# Tuning a nanobody against a bacterial Ig-like domain

The starting nanobody lays its three CDR loops across the strands and neighbouring loops of its target, a bacterial Ig-like domain-containing protein from Bacilli. All structures and effects on binding described here are computed, not measured.

Target: MTVKESSISTTGLTVIFENNSDEQGVYSEDFLLEEEVEGNWYEVPTIVDEYGFAEPGYELPPSKTEEFTVDWESLYGNLDSGNYRIIKSMANVREPGDYDDYYLAAQFTIE

Starting nanobody: EVQLVESGGGLVQAGGSLRLSCVASGISARLLHAAWYRQPPGNERDWVATIGAGFIDYADSVKGRFTVSRDNAKNTLYLQMNSLEPEDTATYYCWDDYRQIWGQGTLVTVSS

In silico complex, binder last:
Amino acid sequence: MTVKESSISTTGLTVIFENNSDEQGVYSEDFLLEEEVEGNWYEVPTIVDEYGFAEPGYELPPSKTEEFTVDWESLYGNLDSGNYRIIKSMANVREPGDYDDYYLAAQFTIE
Amino acid sequence: EVQLVESGGGLVQAGGSLRLSCVASGISARLLHAAWYRQPPGNERDWVATIGAGFIDYADSVKGRFTVSRDNAKNTLYLQMNSLEPEDTATYYCWDDYRQIWGQGTLVTVSS
């Protein structure tokens, strides 16, 4: 997973997923933001107590590239200048009941 | 800091139903990948169900009887338990896989 550099703003960005495997990928709308402070990563505080996102998973077929646009303004507001990363959960599904899950991270900077 | 608090446990007769809740609270209380585990008395903690990135999975022993779900607006994970059996007696724990944290647990007792 990488960040589309031209898409970076204080309120959102687009990530690019590349499935270089022969397994079906699955991801959701959900994500976390972390900020790097003195070499350590800390979760970015939310500005609301409650937030809804769509439940359905998105498919990432074998050998495909997908883009996913994130708008975090209602959840995190406008990010301050700093170094950040976006975290997403991904699953690789071989057959029903047979999958691996893992986390993807992509760094970006707000000037 | 995120904290997980389970509730909804209690005493129920075999064949009955319970709904457990796990509320996440804290500075960024969203759960990317969460699970239910249970610890029967005198035994190890066993996996029950997972809700992850666009998928849900269940242990064979609970498949068809238990349903995991969540309310995204309330940062709350649910476990609907139907057709309960005495073997389902355990302390049930919520797990946040990304943060590697447990809730305090809620006791479920199923009487025969």

Numbering runs sequentially along each chain, not by an antibody scheme.

In CDR1, the backbone of binder I27 hydrogen-bonds to target T46, and binder R30 forms a salt bridge with target D30. In CDR2, binder F55 rests on target A91, Y99 and D101. In CDR3, binder Y98 joins binder L32 from CDR1 against target L32 and Y103.

Every change below is in the binder. Each variant is built from, and compared with, the best design so far, called the parent sequence.

## The loops around target L32 and Y103

The first variant, I27H, L32Y, D57F and Y98L, is predicted to impair binding severely. It has no reliable pose, so its contacts are unknown. Leucine cannot replace the hydrogen bond from binder Y98 to target E34, though any of the changes could be responsible.

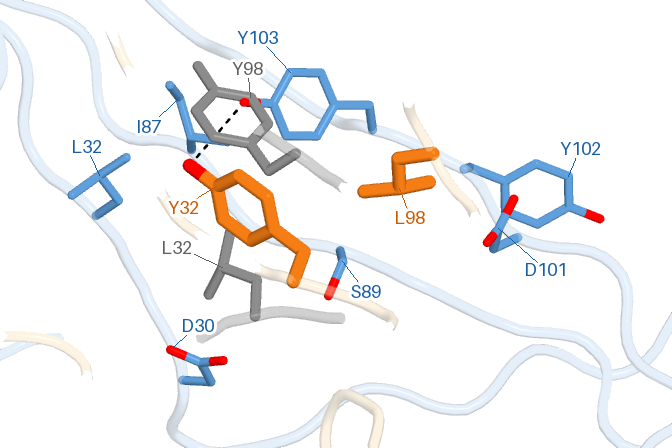
L32Y and Y98L near target L32, I87 and Y103, with old side chains gray, new ones orange and target residues blue. Only one of the repeated predictions is pictured each time, with dashes for its possible hydrogen bonds; some don't hold up in repeat predictions, and the text doesn't count them.

L31V with G54D is strongly disfavored by the calculation, again without a dependable pose. Both original residues only graze the target. Aspartate may be unwelcome because it adds bulk and negative charge beside an acidic surface.

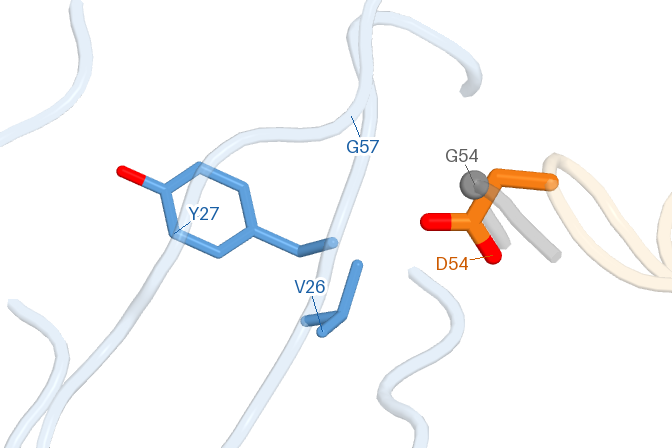
G54D with target V26, Y27 and G57.

Predicted binding is reduced by L32Y, H33S, F55Y and Y98P. The new tyrosines hydrogen-bond to the target's F31 backbone and D101, but proline gives up the bond to target E34. The pose shifts, and binder I27 loses its hold on target T46.

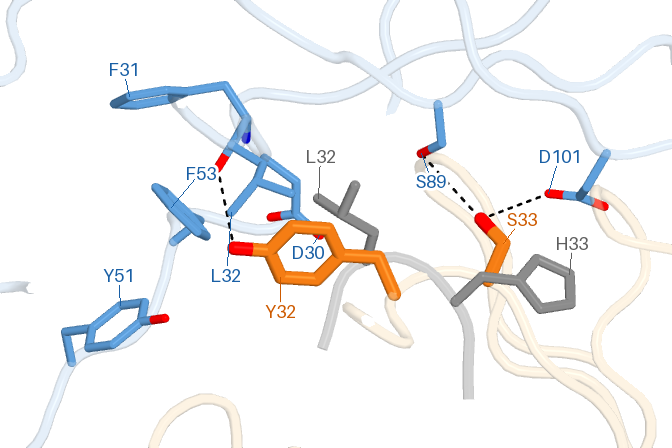
L32Y and H33S with target D30, F31, L32 and D101.

Combining S28R, L32M, D57P and Y98F is predicted to be highly deleterious. No trustworthy pose emerges. Phenylalanine keeps the ring of binder Y98 but lacks the hydroxyl suited to target E34, one possible cost among several.

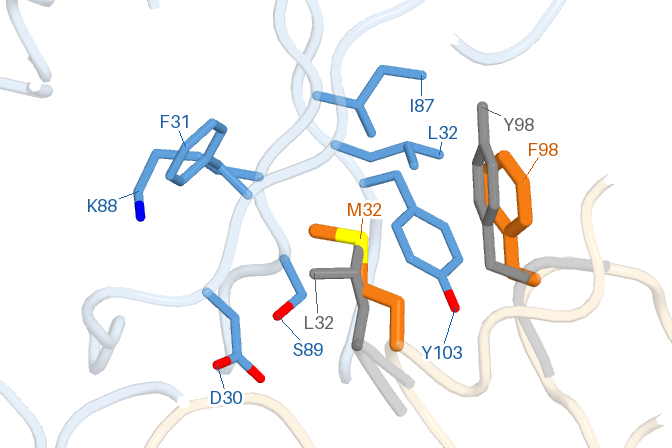
L32M and Y98F with target F31, L32, I87 and Y103.

## The acidic residues and the strand face

S28A, R30F, A53W and D97E together are predicted to impair binding greatly, and the placement is uncertain. The salt bridge from binder R30 becomes impossible, and tryptophan may be too large where alanine fits against target Y27 and S89.

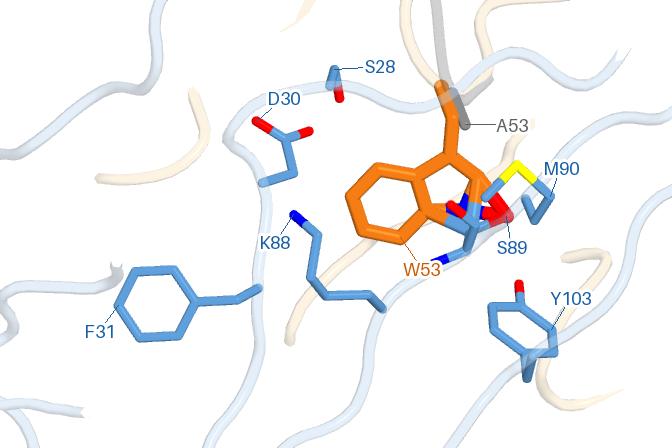
A53W with target S28, D30 and S89.

The calculation strongly disfavors R30S, H33F, A53S and R99I. With no settled pose, only the parent sequence offers clues: its arginines pair with target D30 and E43, and neither replacement carries a charge.

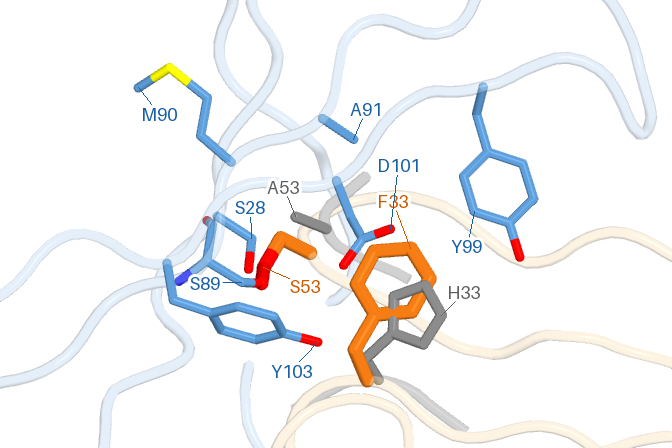
A53S and H33F with target S89, D101 and Y103.

With S28N, L32W, H33F and F55K, predicted binding is sharply reduced. Tryptophan reaches further across the target, to K88 and S89, and lysine forms a salt bridge with target D101. However, the hydrogen bonds from binder H33 to target D101 and from binder I27 to target T46 disappear. Added contacts need not make a better interface.

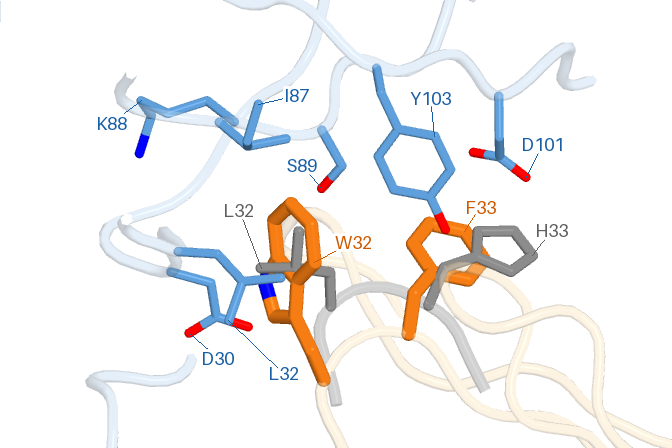
L32W and H33F with target I87, S89, D101 and Y103.

## CDR2 and CDR3 beside target D101

The pair F55L and R99T is predicted to be very deleterious and yields no convincing pose. Leucine may cover target A91 and Y99 less well than a flat ring, while threonine cannot form the salt bridge with target E43.

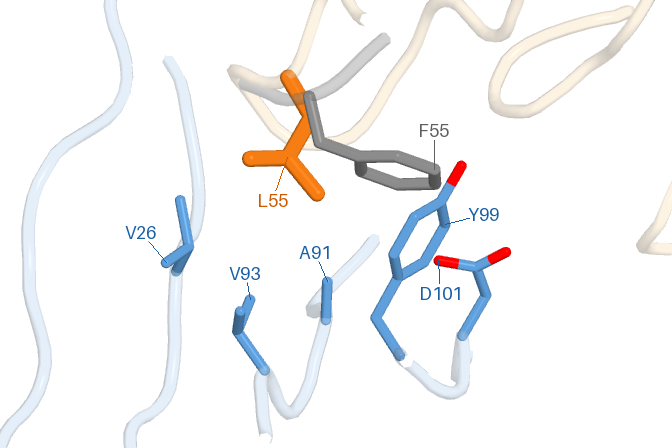
F55L with target A91, Y99 and D101.

Predicted binding falls steeply with I27L, G54D, D97M and Y98R. The pose is too uncertain to interpret. Methionine removes a negative charge near target D101, but arginine puts a charge where binder Y98 lay against the nonpolar target L32 and I87.

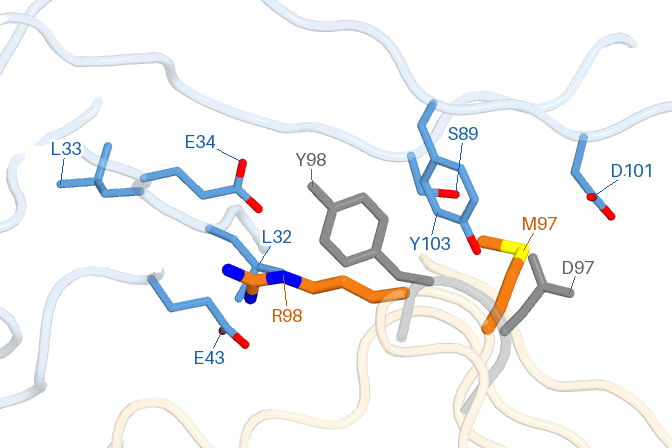
Y98R and D97M, laid onto the parent sequence's pose, with target L32, E34, D101 and Y103.

I56V with D97V is also heavily disfavored by the calculation, with no reliable placement. Binder I56 has no steady target contact. The hydrogen bond from binder D97 to target Y103 may therefore outweigh its repulsion from target D101, although an effect on loop shape is also possible.

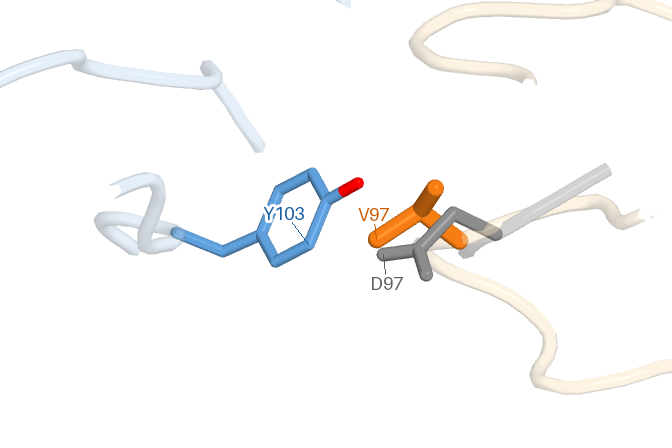
D97V with target Y103.

L31V with F55Y is predicted to improve binding. Valine, like leucine, only brushes target D30. Tyrosine keeps the packing on target A91, Y99 and D101 and adds a hydrogen bond to D101. That hydroxyl is a plausible source of the gain, though it is never tested alone, and hydrogen bonds from binder R30, H33 and D57 are lost. Both changes enter the parent sequence.

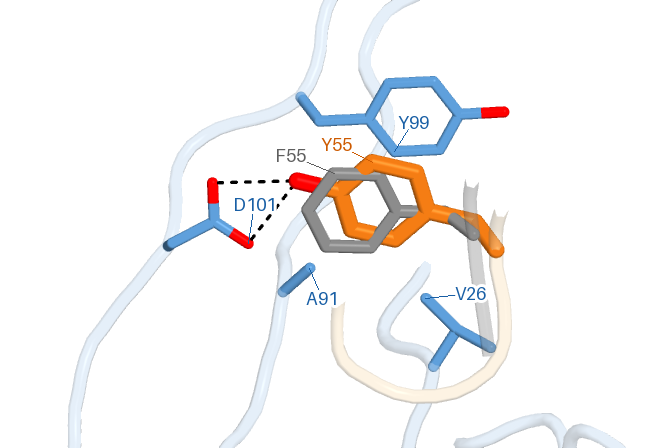
F55Y with target A91, Y99 and D101.

## CDR1 and its neighbours

Predicted binding is improved by S28N, A29G, R30K and H33K. Binder N28 leaves target E43 and hydrogen-bonds to the target's V44 backbone and Y76, while binder G29 makes no steady contact. Binder K30 gives up arginine's salt bridge, bonds to the backbone of target Y51 and packs on target Y51, F53 and L75. Binder K33 adds a salt bridge with target D101. The credit cannot be divided, and all four changes are carried forward.

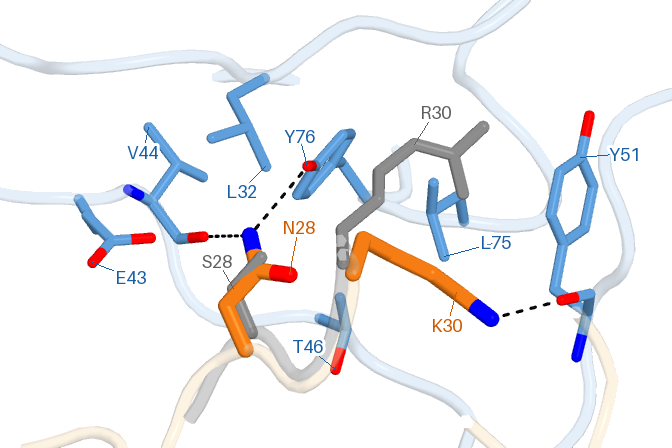
R30K and S28N with target V44, T46, Y51, L75 and Y76.

L32N, K33F, A53S and Y55F are predicted to impair binding badly, leaving no credible pose. The phenylalanines lack the charge and hydroxyl that engaged target D101, and asparagine brings a polar group into a largely nonpolar site.

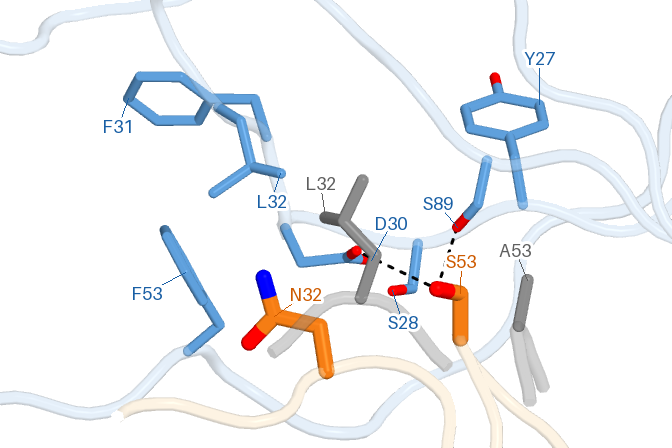
L32N and A53S with target Y27, F31, L32 and S89.

N28D with K30P is predicted to be deleterious. Aspartate loses the bonds to target V44 and Y76. Proline still packs on target Y51 and F53 but has no amine to donate a hydrogen bond. Binder G29 picks up a bond to target Y51, while binder I27 loses its bonds to target T46.

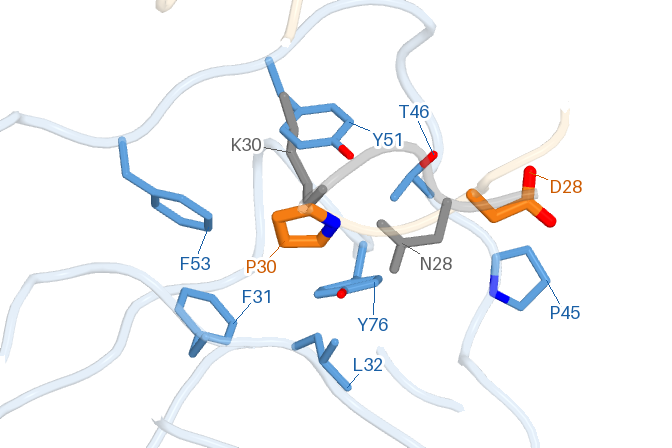
K30P and N28D with target T46, Y51, F53 and Y76.

For L32H with A53Y, predicted binding is greatly reduced. Histidine hydrogen-bonds to target D30 but no longer packs on target I87 and Y103. Tyrosine lies against target D30, F53 and E55 instead of Y27 and S89, suggesting that it cannot fit alanine's niche.

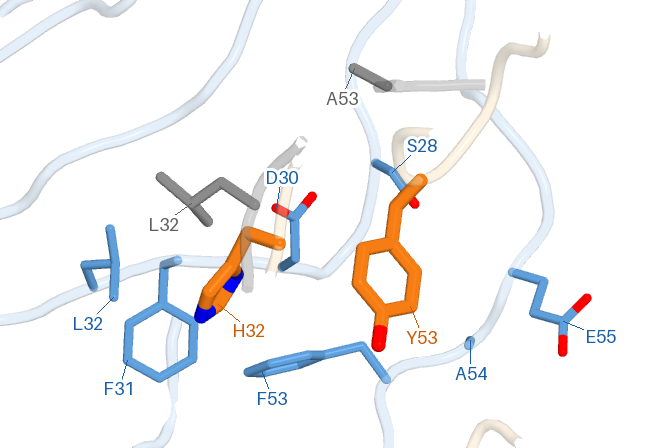
L32H and A53Y with target D30, F31, F53 and E55.

## The patch around target I87

N28S, L32I, Y55F and Y98L are strongly disfavored by the calculation. Isoleucine makes only glancing contact, and leucine at binder position 98 retains target Y103 but loses target L32, E34 and I87. The hydrogen bonds from binder N28 to target Y76 and from binder Y55 to target D101 also go. Shape appears to matter here as well as hydrophobicity.

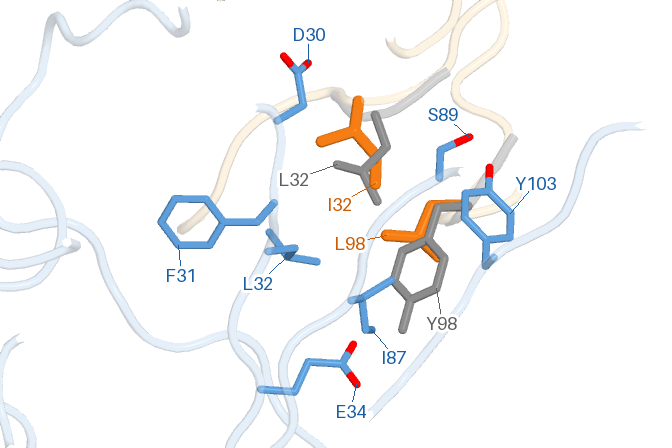
L32I and Y98L with target L32, E34, I87 and Y103.

A large loss of binding is predicted for N28K with Y98I, and no pose is dependable. Isoleucine has neither tyrosine's ring nor its hydroxyl, and lysine may be unable to reproduce asparagine's short-range bonds.

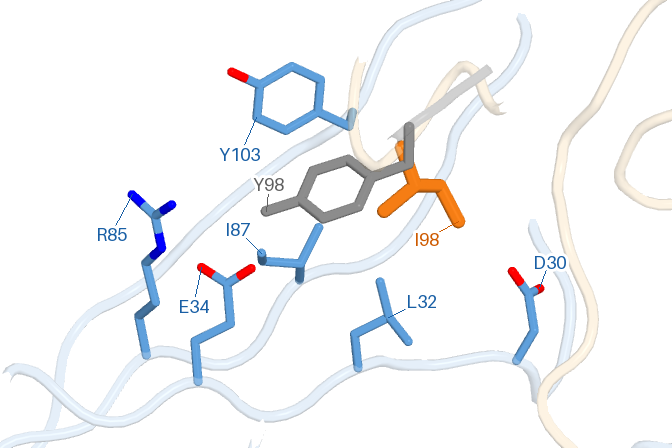
Y98I with target L32, E34, I87 and Y103.

L32I, K33M, Y55R and D57R are predicted to be highly deleterious. Binder R57 forms a salt bridge with target D101, but methionine loses one, binder R55 leaves target A91 and D101, and isoleucine loses target I87. The pose shifts and several CDR1 hydrogen bonds break, so positive charge alone seems insufficient.

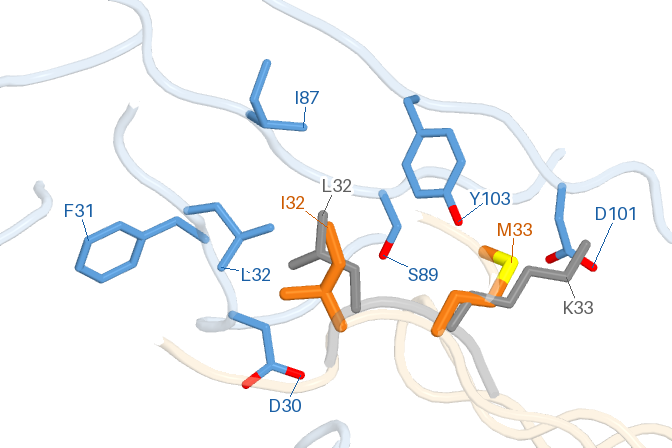
L32I and K33M with target F31, I87, D101 and Y103.

## What this target wants

The best design carries S28N, A29G, R30K, L31V, H33K and F55Y. Its modelled interface is confident, and its predicted binding is much improved over the start.

Final nanobody: EVQLVESGGGLVQAGGSLRLSCVASGINGKVLKAAWYRQPPGNERDWVATIGAGYIDYADSVKGRFTVSRDNAKNTLYLQMNSLEPEDTATYYCWDDYRQIWGQGTLVTVSS

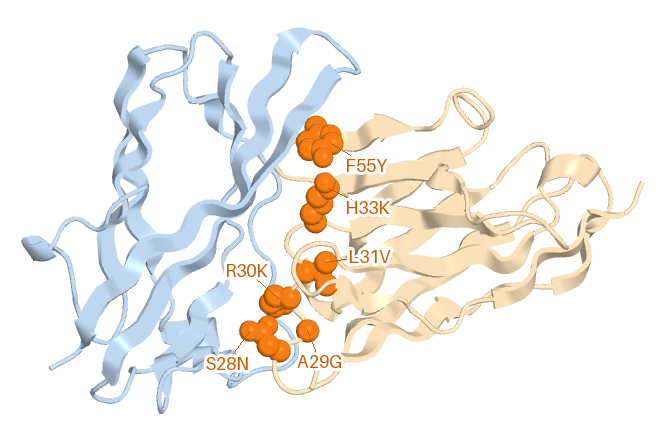
The final complex, with the target pale blue, the binder pale orange and side chains that differ from the start as orange spheres.

Because changes always come in groups, preferences at single positions are inferences. The predictions favor a core of binder L32 and Y98 against target L32, I87 and Y103, with the tyrosine also bonding to target E34. Every variant replacing either residue fares worse.

At target D101, they favor a positive charge from binder K33 and a hydroxyl-bearing ring from binder Y55. Along CDR1, they favor the amide of binder N28, the long amine-tipped chain of binder K30, and the backbone bonds from binder I27 to target T46. They also favor keeping binder A53 and G54 small, binder D97 bonded to target Y103, and binder R99 paired with target E43.

The designs they disfavor crowd CDR2, strip away partners for the target's acidic residues, or gain new contacts at the expense of the core and the CDR1 backbone bonds.